# A nanobody against a NifU N-terminal domain-containing protein

The target is a NIF system FeS cluster assembly NifU N-terminal domain-containing protein from Pseudomonadota, possibly a single domain of it: MNQRDAFYDNTHVMKDSRMSDGFTVEQTSKSNGMWLKLFSRLDPEGRTEVHYHVHGCPHLIAITSMAIRDTQKKSIQELETLDIKKYAKIIDLPKNKKRPSFFVGRCFKRMYKAFQEGLILWNFQLQIMRSKDLKQIF

The starting nanobody is: QVQLVETGGGLVQPGGSLKLSCAASGSTASKYPMGWYRQAPGKQRELVATMAPFGLTYSEDSVKGRFTISRDNAKNTVYLQMNSLKPEDTAVYYCNAIRTRSTIRAYWGQGTQVTVSS

Here is the predicted structure of the unmutated complex.
Amino acid sequence: MNQRDAFYDNTHVMKDSRMSDGFTVEQTSKSNGMWLKLFSRLDPEGRTEVHYHVHGCPHLIAITSMAIRDTQKKSIQELETLDIKKYAKIIDLPKNKKRPSFFVGRCFKRMYKAFQEGLILWNFQLQIMRSKDLKQIF
Amino acid sequence: QVQLVETGGGLVQPGGSLKLSCAASGSTASKYPMGWYRQAPGKQRELVATMAPFGLTYSEDSVKGRFTISRDNAKNTVYLQMNSLKPEDTAVYYCNAIRTRSTIRAYWGQGTQVTVSS
Repeated sequence: MNQRDAFYDNTHVMKDSRMSDGFTVEQTSKSNGMWLKLFSRLDPEGRTEVHYHVHGCPHLIAITSMAIRDTQKKSIQELETLDIKKYAKIIDLPKNKKRPSFFVGRCFKRMYKAFQEGLILWNFQLQIMRSKDLKQIF
Repeated sequence: QVQLVETGGGLVQPGGSLKLSCAASGSTASKYPMGWYRQAPGKQRELVATMAPFGLTYSEDSVKGRFTISRDNAKNTVYLQMNSLKPEDTAVYYCNAIRTRSTIRAYWGQGTQVTVSS
């Protein structure tokens, strides 16, 4: 995605509420006028599908749009390596205006951690009745 | 504290359908995996179907294609649609949720009886 397209791309803006089987991550900075909500799930193949709502300056919107595009159809492990600094460079973010980049980075890190926690809990659920040794204790 | 209440069990003839509901109280179910287990008389409790918080589902082979797990996050409710019921599906069905605060814990409902008989 080139610089101009990042400011106008709304392909993954959340347009309805039918993602009822996923989860959300919401981040707000009232003092900086920034708000971001991510709607996240995995498809049947274990690949990410991510949508969003954003409010803030054009730089926040553009960085978010680029980050969102690069989080589609990924494994959870691939989300760990998302490089927000790349998007800031693409849109020529001023060196004294790093807050939008840090804000997006924190929100996506929270999304990654939510996926990790969900996977740990789901694996625990799947294993509750798979161990034959637990019935010997009871 | 999570409380889980199952409803929708009953007596049904072979080939019939039932829809179980499990209402969760006190928290958002969308953040935690939820599932259905069952226990027939004299048998171990076994997994039927689960749903991860991020949308993936798992169903045991014995119910695949006949049972569908779903959820409504706005109501903090998970469902089990059971079609083409067989006498072998007769059991107490339990709702389950996994939560974490300081440790990972399993929470169970009271169970609802499903009986498939002529």

The site centers on a helical stretch of the target, from A114 to M129, and extends to neighboring loops and strands around D21, F23 and L42. The binder's CDR2 reaches between these elements, with F54 against target F23, L42, F115, G118, L119 and W122. Its CDR1 and CDR3 cover target L121, while binder T50 and N96 hydrogen-bond to target W122 and Q125, respectively.

Residues are numbered sequentially along each chain, without an antibody numbering scheme. All structures and binding effects are predictions from evaluating computer-built interfaces, not measurements. Each variant is compared with the working design, the best so far.

## M34->T, P53->Q and Y58->M

The modelled interface deteriorates. In CDR2, P53 rests on target G118, whereas glutamine only brushes target D21 and G22. M58 keeps the tyrosine's contact with target L126 and adds W122, and CDR1 position 34 stays peripheral. The binder shifts, pulling its Y32 and P33 off target L121, and that lost nonpolar cover may contribute.

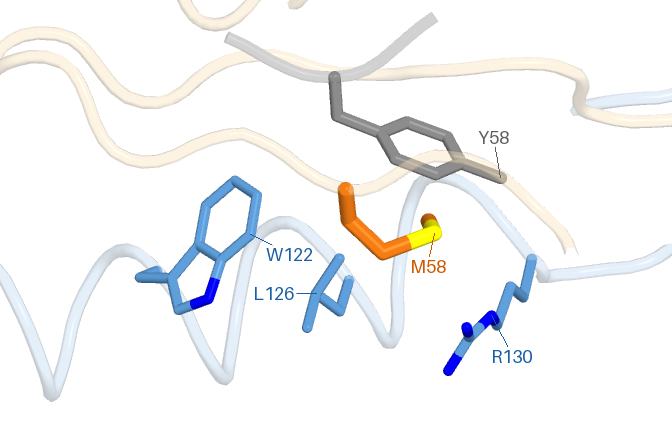
Y58->M near target W122, L126 and R130, with the old side chain gray, the new one orange and target residues blue, as in the other close-ups. These views use one predicted model apiece and draw its polar contacts as dashes; the text counts only contacts that most of the models share.

## A52->V and I104->M

Here the modelled interface deteriorates sharply, and the binder cannot be placed reliably. In the working design, A52 of CDR2 lies against target W122, and I104 of CDR3 against target L121 and F124. Valine could crowd the tryptophan, or flexible methionine could fit less snugly, but neither idea can be checked without a dependable structure.

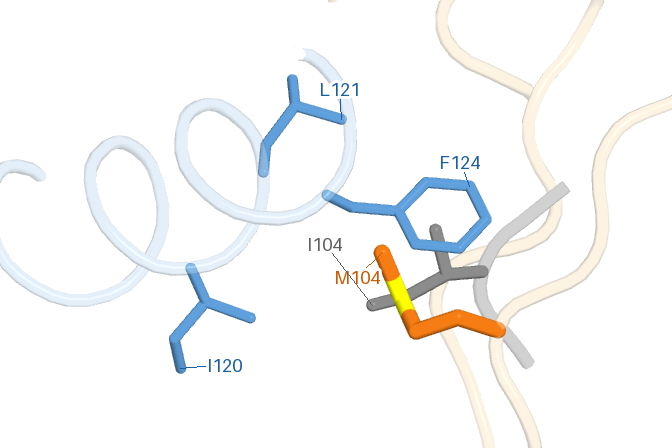
I104->M beside target I120, L121 and F124.

## Y32->K and G35->A

These CDR1 substitutions make the modelled interface deteriorate. The ring of Y32 leans on target L121, which lysine hardly reaches. A35, like glycine, only skims target Q125, but the bond from binder Y37 to the Q125 backbone disappears. Either the lost ring contact or a displacement by the added methyl could be responsible.

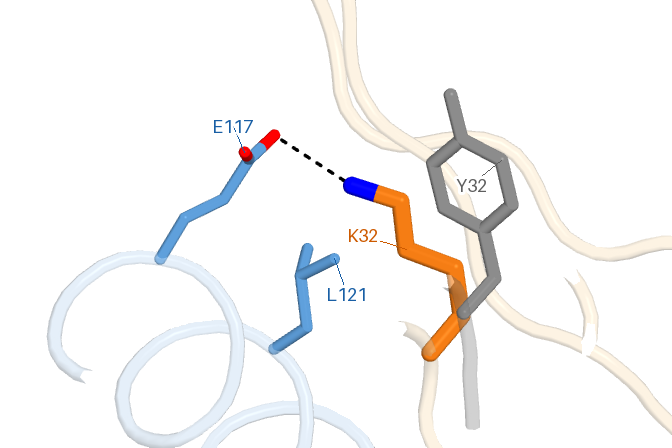
Y32->K with target E117 and L121.

## G35->L and Y58->F

The modelled interface deteriorates severely, leaving no trustworthy binding arrangement. Phenylalanine retains the ring that Y58 sets against target L126, while leucine adds considerable bulk near target Q125. Crowding at position 35 is a plausible cause, although the missing tyrosine hydroxyl may also matter.

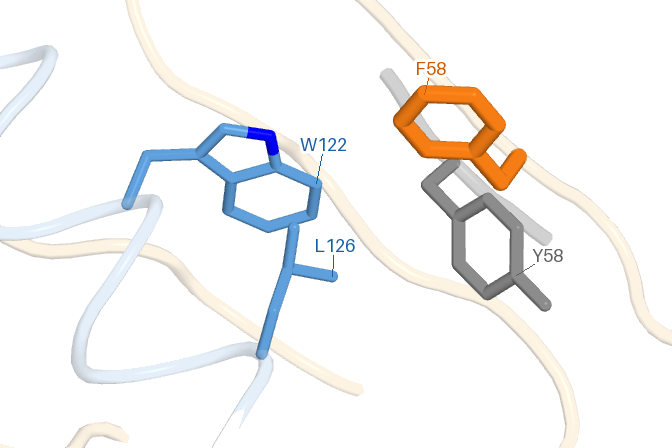
Y58->F near target W122 and L126.

## T28->S and I98->V

With this pair the modelled interface improves. V98 in CDR3 meets the same target residues as isoleucine, L121, F124 and Q125, so a smaller branched side chain appears sufficient. Position 28 in CDR1 has no lasting target contact in either form. Elsewhere, binder E60 gains a salt bridge to target R130 and binder P33 reaches target Q125, while binder Y32 loosens from target L121. Both substitutions enter the working design.

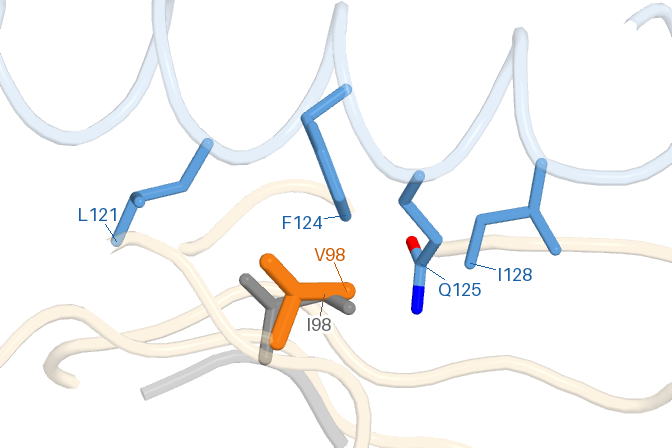
I98->V among target L121, F124, Q125 and I128.

## P53->N, T100->S and R101->G

The modelled interface improves, and all three substitutions are carried forward. N53 replaces proline's contact on target G118 with a hydrogen bond to the backbone of target A114, a role that suits a short amide. In CDR3, S100 keeps threonine's contact with target L121 but not E117, and position 101 remains away from the target. Binder E60 loses its salt bridge. The new hydrogen bond is an attractive explanation, though its effect is not isolated.

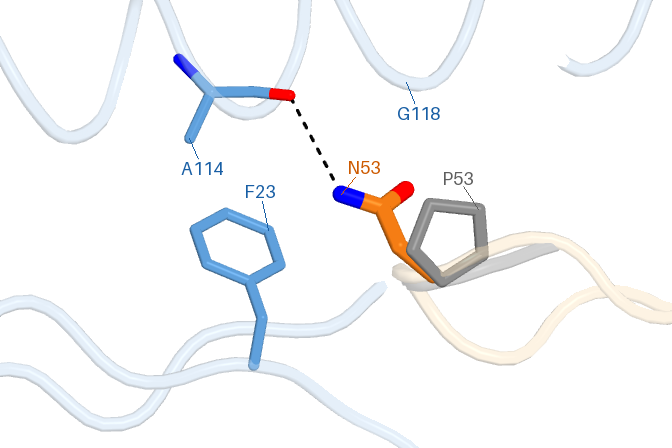
P53->N near target F23, A114 and G118.

## N53->R and V98->I

A large deterioration of the modelled interface follows. R53 forms a salt bridge with target E117 but gives up the bond to the A114 backbone. The restored I98 touches target F124 and Q125 yet misses L121. An exposed charge pair, which competes with water, may be poor compensation for these losses.

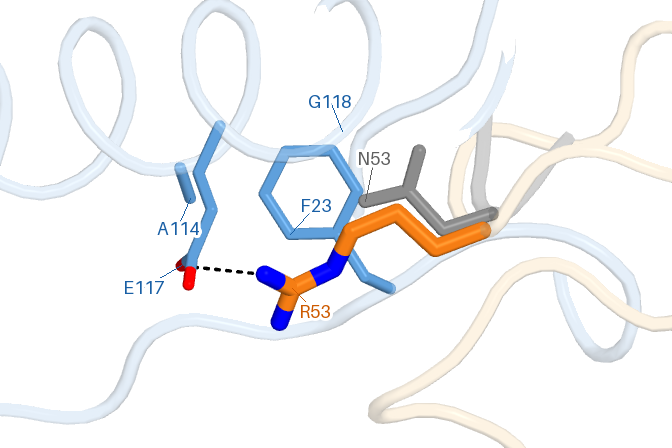
N53->R with target F23, A114, E117 and G118.

## T57->F and R99->T

The modelled interface deteriorates. Before and after substitution, CDR2 position 57 only grazes target W122 and CDR3 position 99 only grazes target L121. However, binder T50 loses its hydrogen bond to W122, and binder L56 no longer lies against that ring. The harm may therefore be indirect, through a resettling of CDR2.

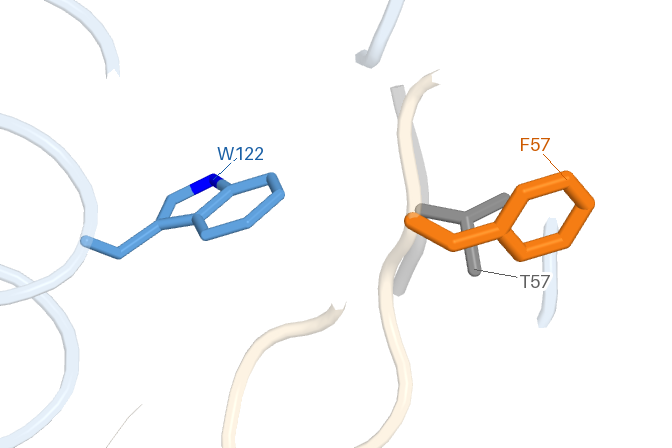
T57->F beside target W122.

## S30->G, F54->Y and Y58->L

In this variant the modelled interface deteriorates markedly. Y54 keeps the backbone pairing with target L42 and bonds to the backbone of target A114, but loses phenylalanine's contacts with target R41, L119 and W122. Its hydroxyl may hold the ring away from the best nonpolar fit. L58 moves onto target W122, surrendering tyrosine's contact with L126 and a hydrogen bond to R130. G30 in CDR1 drops a faint contact with target G22 and F23.

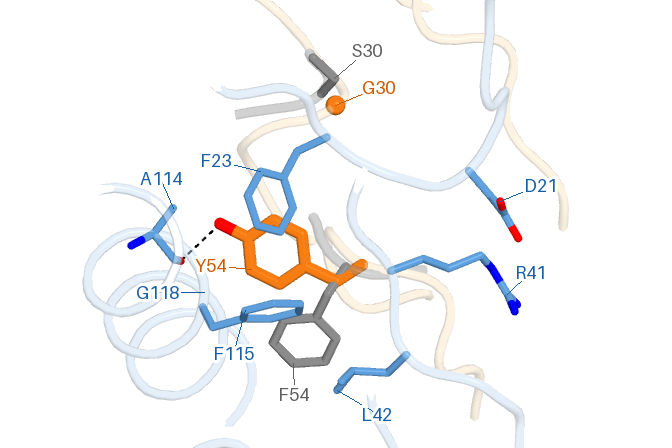
F54->Y and S30->G, with target residues including F23, R41, L42, A114 and F115.

## T50->Y and S100->R

The modelled interface deteriorates greatly. Y50 spreads over target W122, Q125 and M129 but lacks threonine's hydrogen bond to W122. R100 stays on target L121 and adds a salt bridge to E117. Meanwhile binder N96 loses its bond to target Q125, and binder V98 leaves L121. The larger side chains seem to buy new contacts at the expense of the central fit.

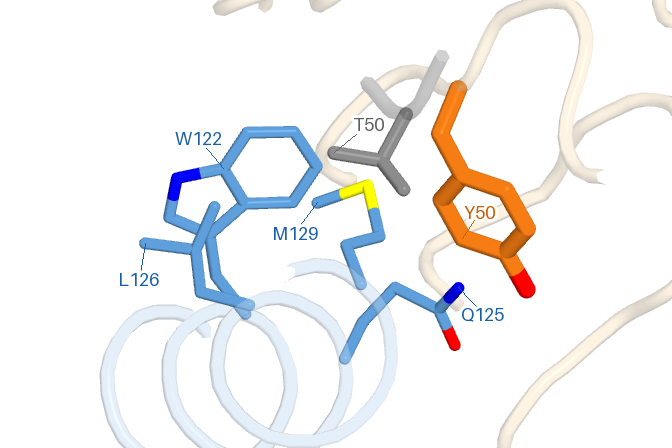
T50->Y against target W122, Q125, L126 and M129.

## N96->V and A97->Y

This CDR3 pair causes a steep deterioration of the modelled interface. Valine cannot replace the side-chain hydrogen bond from N96 to target Q125, and it makes only glancing contact there and at M129. Y97 loses even alanine's slight touch on Q125. The bond between binder T50 and target W122 also goes, so unsatisfied polar groups may account for part of the cost.

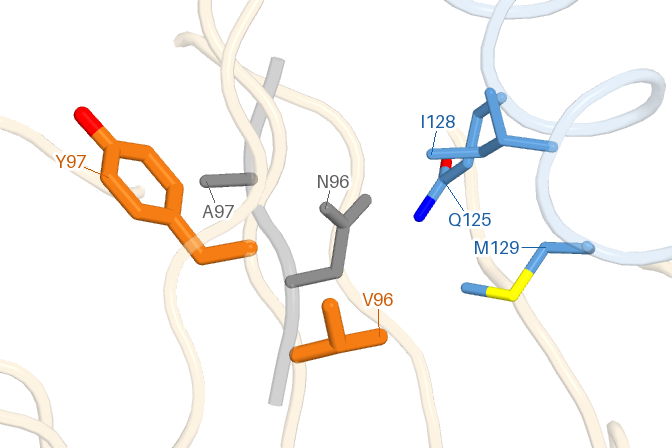
N96->V and A97->Y near target Q125, I128 and M129.

## P33->S and N53->L

The modelled interface deteriorates substantially. P33 in CDR1 nestles against target L121, W122 and Q125; serine keeps L121 and hydrogen-bonds to Q125 but leaves W122. L53 lies on target F23 and G118 and cannot make asparagine's bond to the A114 backbone. Losing that bond, the proline's rigid nonpolar ring, or both may outweigh the additions.

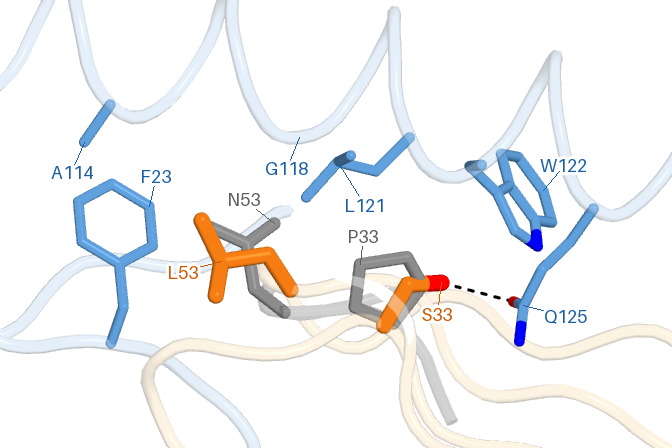
N53->L and P33->S, with target F23, A114, G118, L121, W122 and Q125.

## M34->Y and G35->H

The modelled interface deteriorates drastically, and no credible complex emerges. Both original CDR1 residues make only marginal contact with target Q125. The methionine at this position usually points into a nanobody's core, so the new rings could disturb the fold as well as crowd the interface. Every variant that enlarges G35 fares worse, though always with a second substitution present.

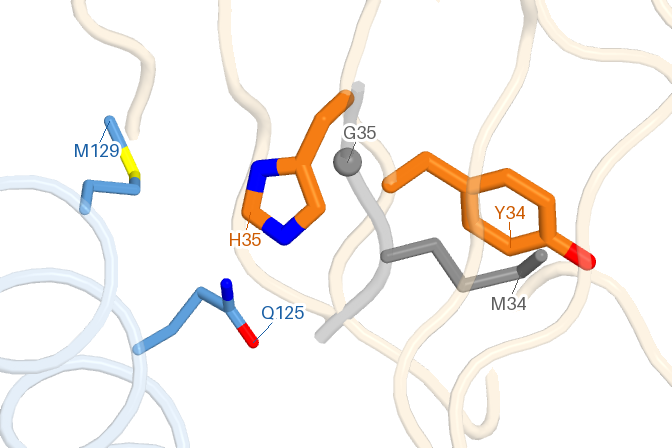
G35->H and M34->Y near target Q125 and M129.

## Y32->F and T57->S

The modelled interface is essentially unchanged, and the working design stays as it is. F32 remains at the fringe of target L121, and S57 at the fringe of target W122. These conservative substitutions remove a hydroxyl and a methyl that apparently do little at this stage.

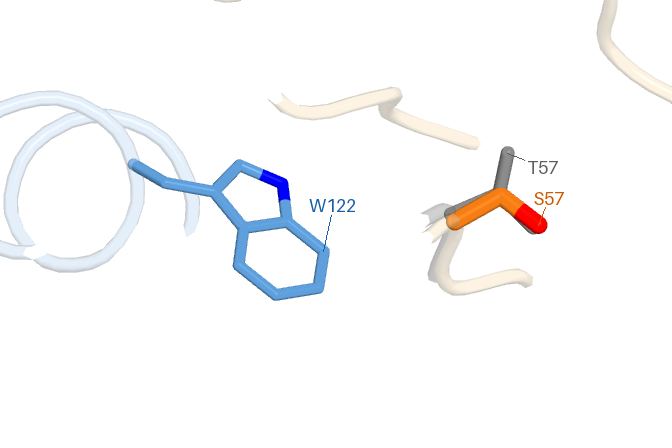
T57->S next to target W122.

## A29->V and T103->G

The modelled interface improves, and both substitutions are kept. Neither position 29 in CDR1 nor 103 in CDR3 touches the target consistently, before or after, so direct contacts do not explain the gain. Altered loop conformations might: binder Y32 returns to target L121, binder M51 meets target D21, and binder R71 bonds to the backbone of target S20, although binder P33 leaves target Q125.

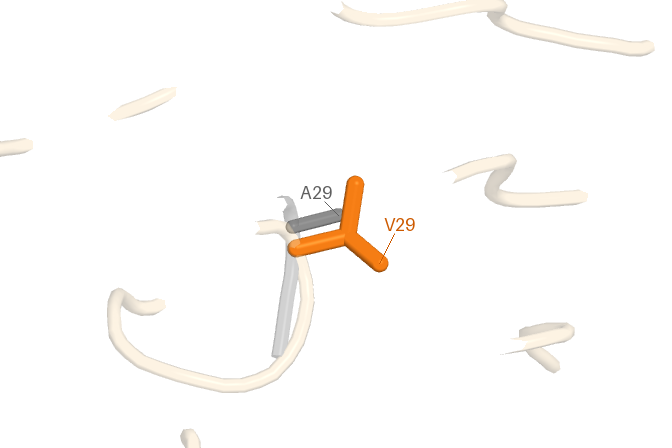
A29->V, with no target residue close enough to be drawn.

## The final design

The best design overall carries T28->S, A29->V, P53->N, I98->V, T100->S, R101->G and T103->G. Its modelled interface is predicted with confidence and improves greatly on the start.

Its sequence is: QVQLVETGGGLVQPGGSLKLSCAASGSSVSKYPMGWYRQAPGKQRELVATMANFGLTYSEDSVKGRFTISRDNAKNTVYLQMNSLKPEDTAVYYCNAVRSGSGIRAYWGQGTQVTVSS

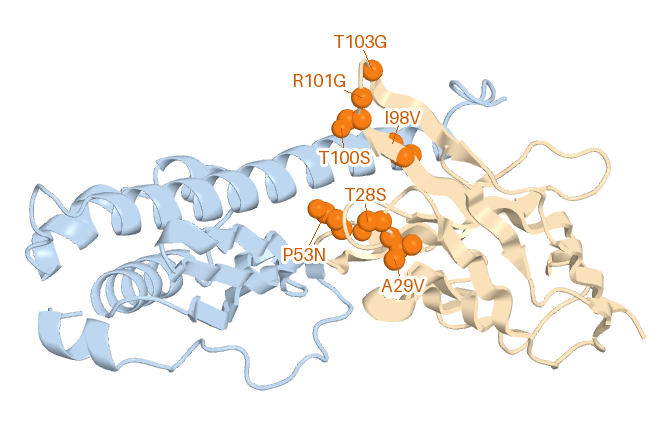
The final complex, with the target pale blue, the binder pale orange and side chains that differ from the start as orange spheres.

## What the target wants from a binder

Because substitutions come in groups, preferences at single positions are inferences. The predictions favor a binder anchored by CDR2, with phenylalanine at 54 in the largely nonpolar site between target F23, L42 and the helix, and with the backbones of binder 54 and 55 paired to target L42 and D21. Binder P33, A52 and L56 surround target W122, and Y58 covers target L126 and M129. Compact hydrophobic residues at binder 98 and 104 suit target L121 and F124.

The favored polar contacts come from short side chains: binder T50 to target W122, N96 to target Q125, N53 to the target A114 backbone and S100 to target E117. Small residues are also preferred at binder 101 and 103, away from the target.

The predictions argue against added bulk at binder 35, 50 and 52, a hydroxyl on the ring at 54, and replacing Y58. Arginines reaching for target E117 and larger contact patches bring no predicted benefit in variants that give up the short hydrogen-bonding partners along the helix.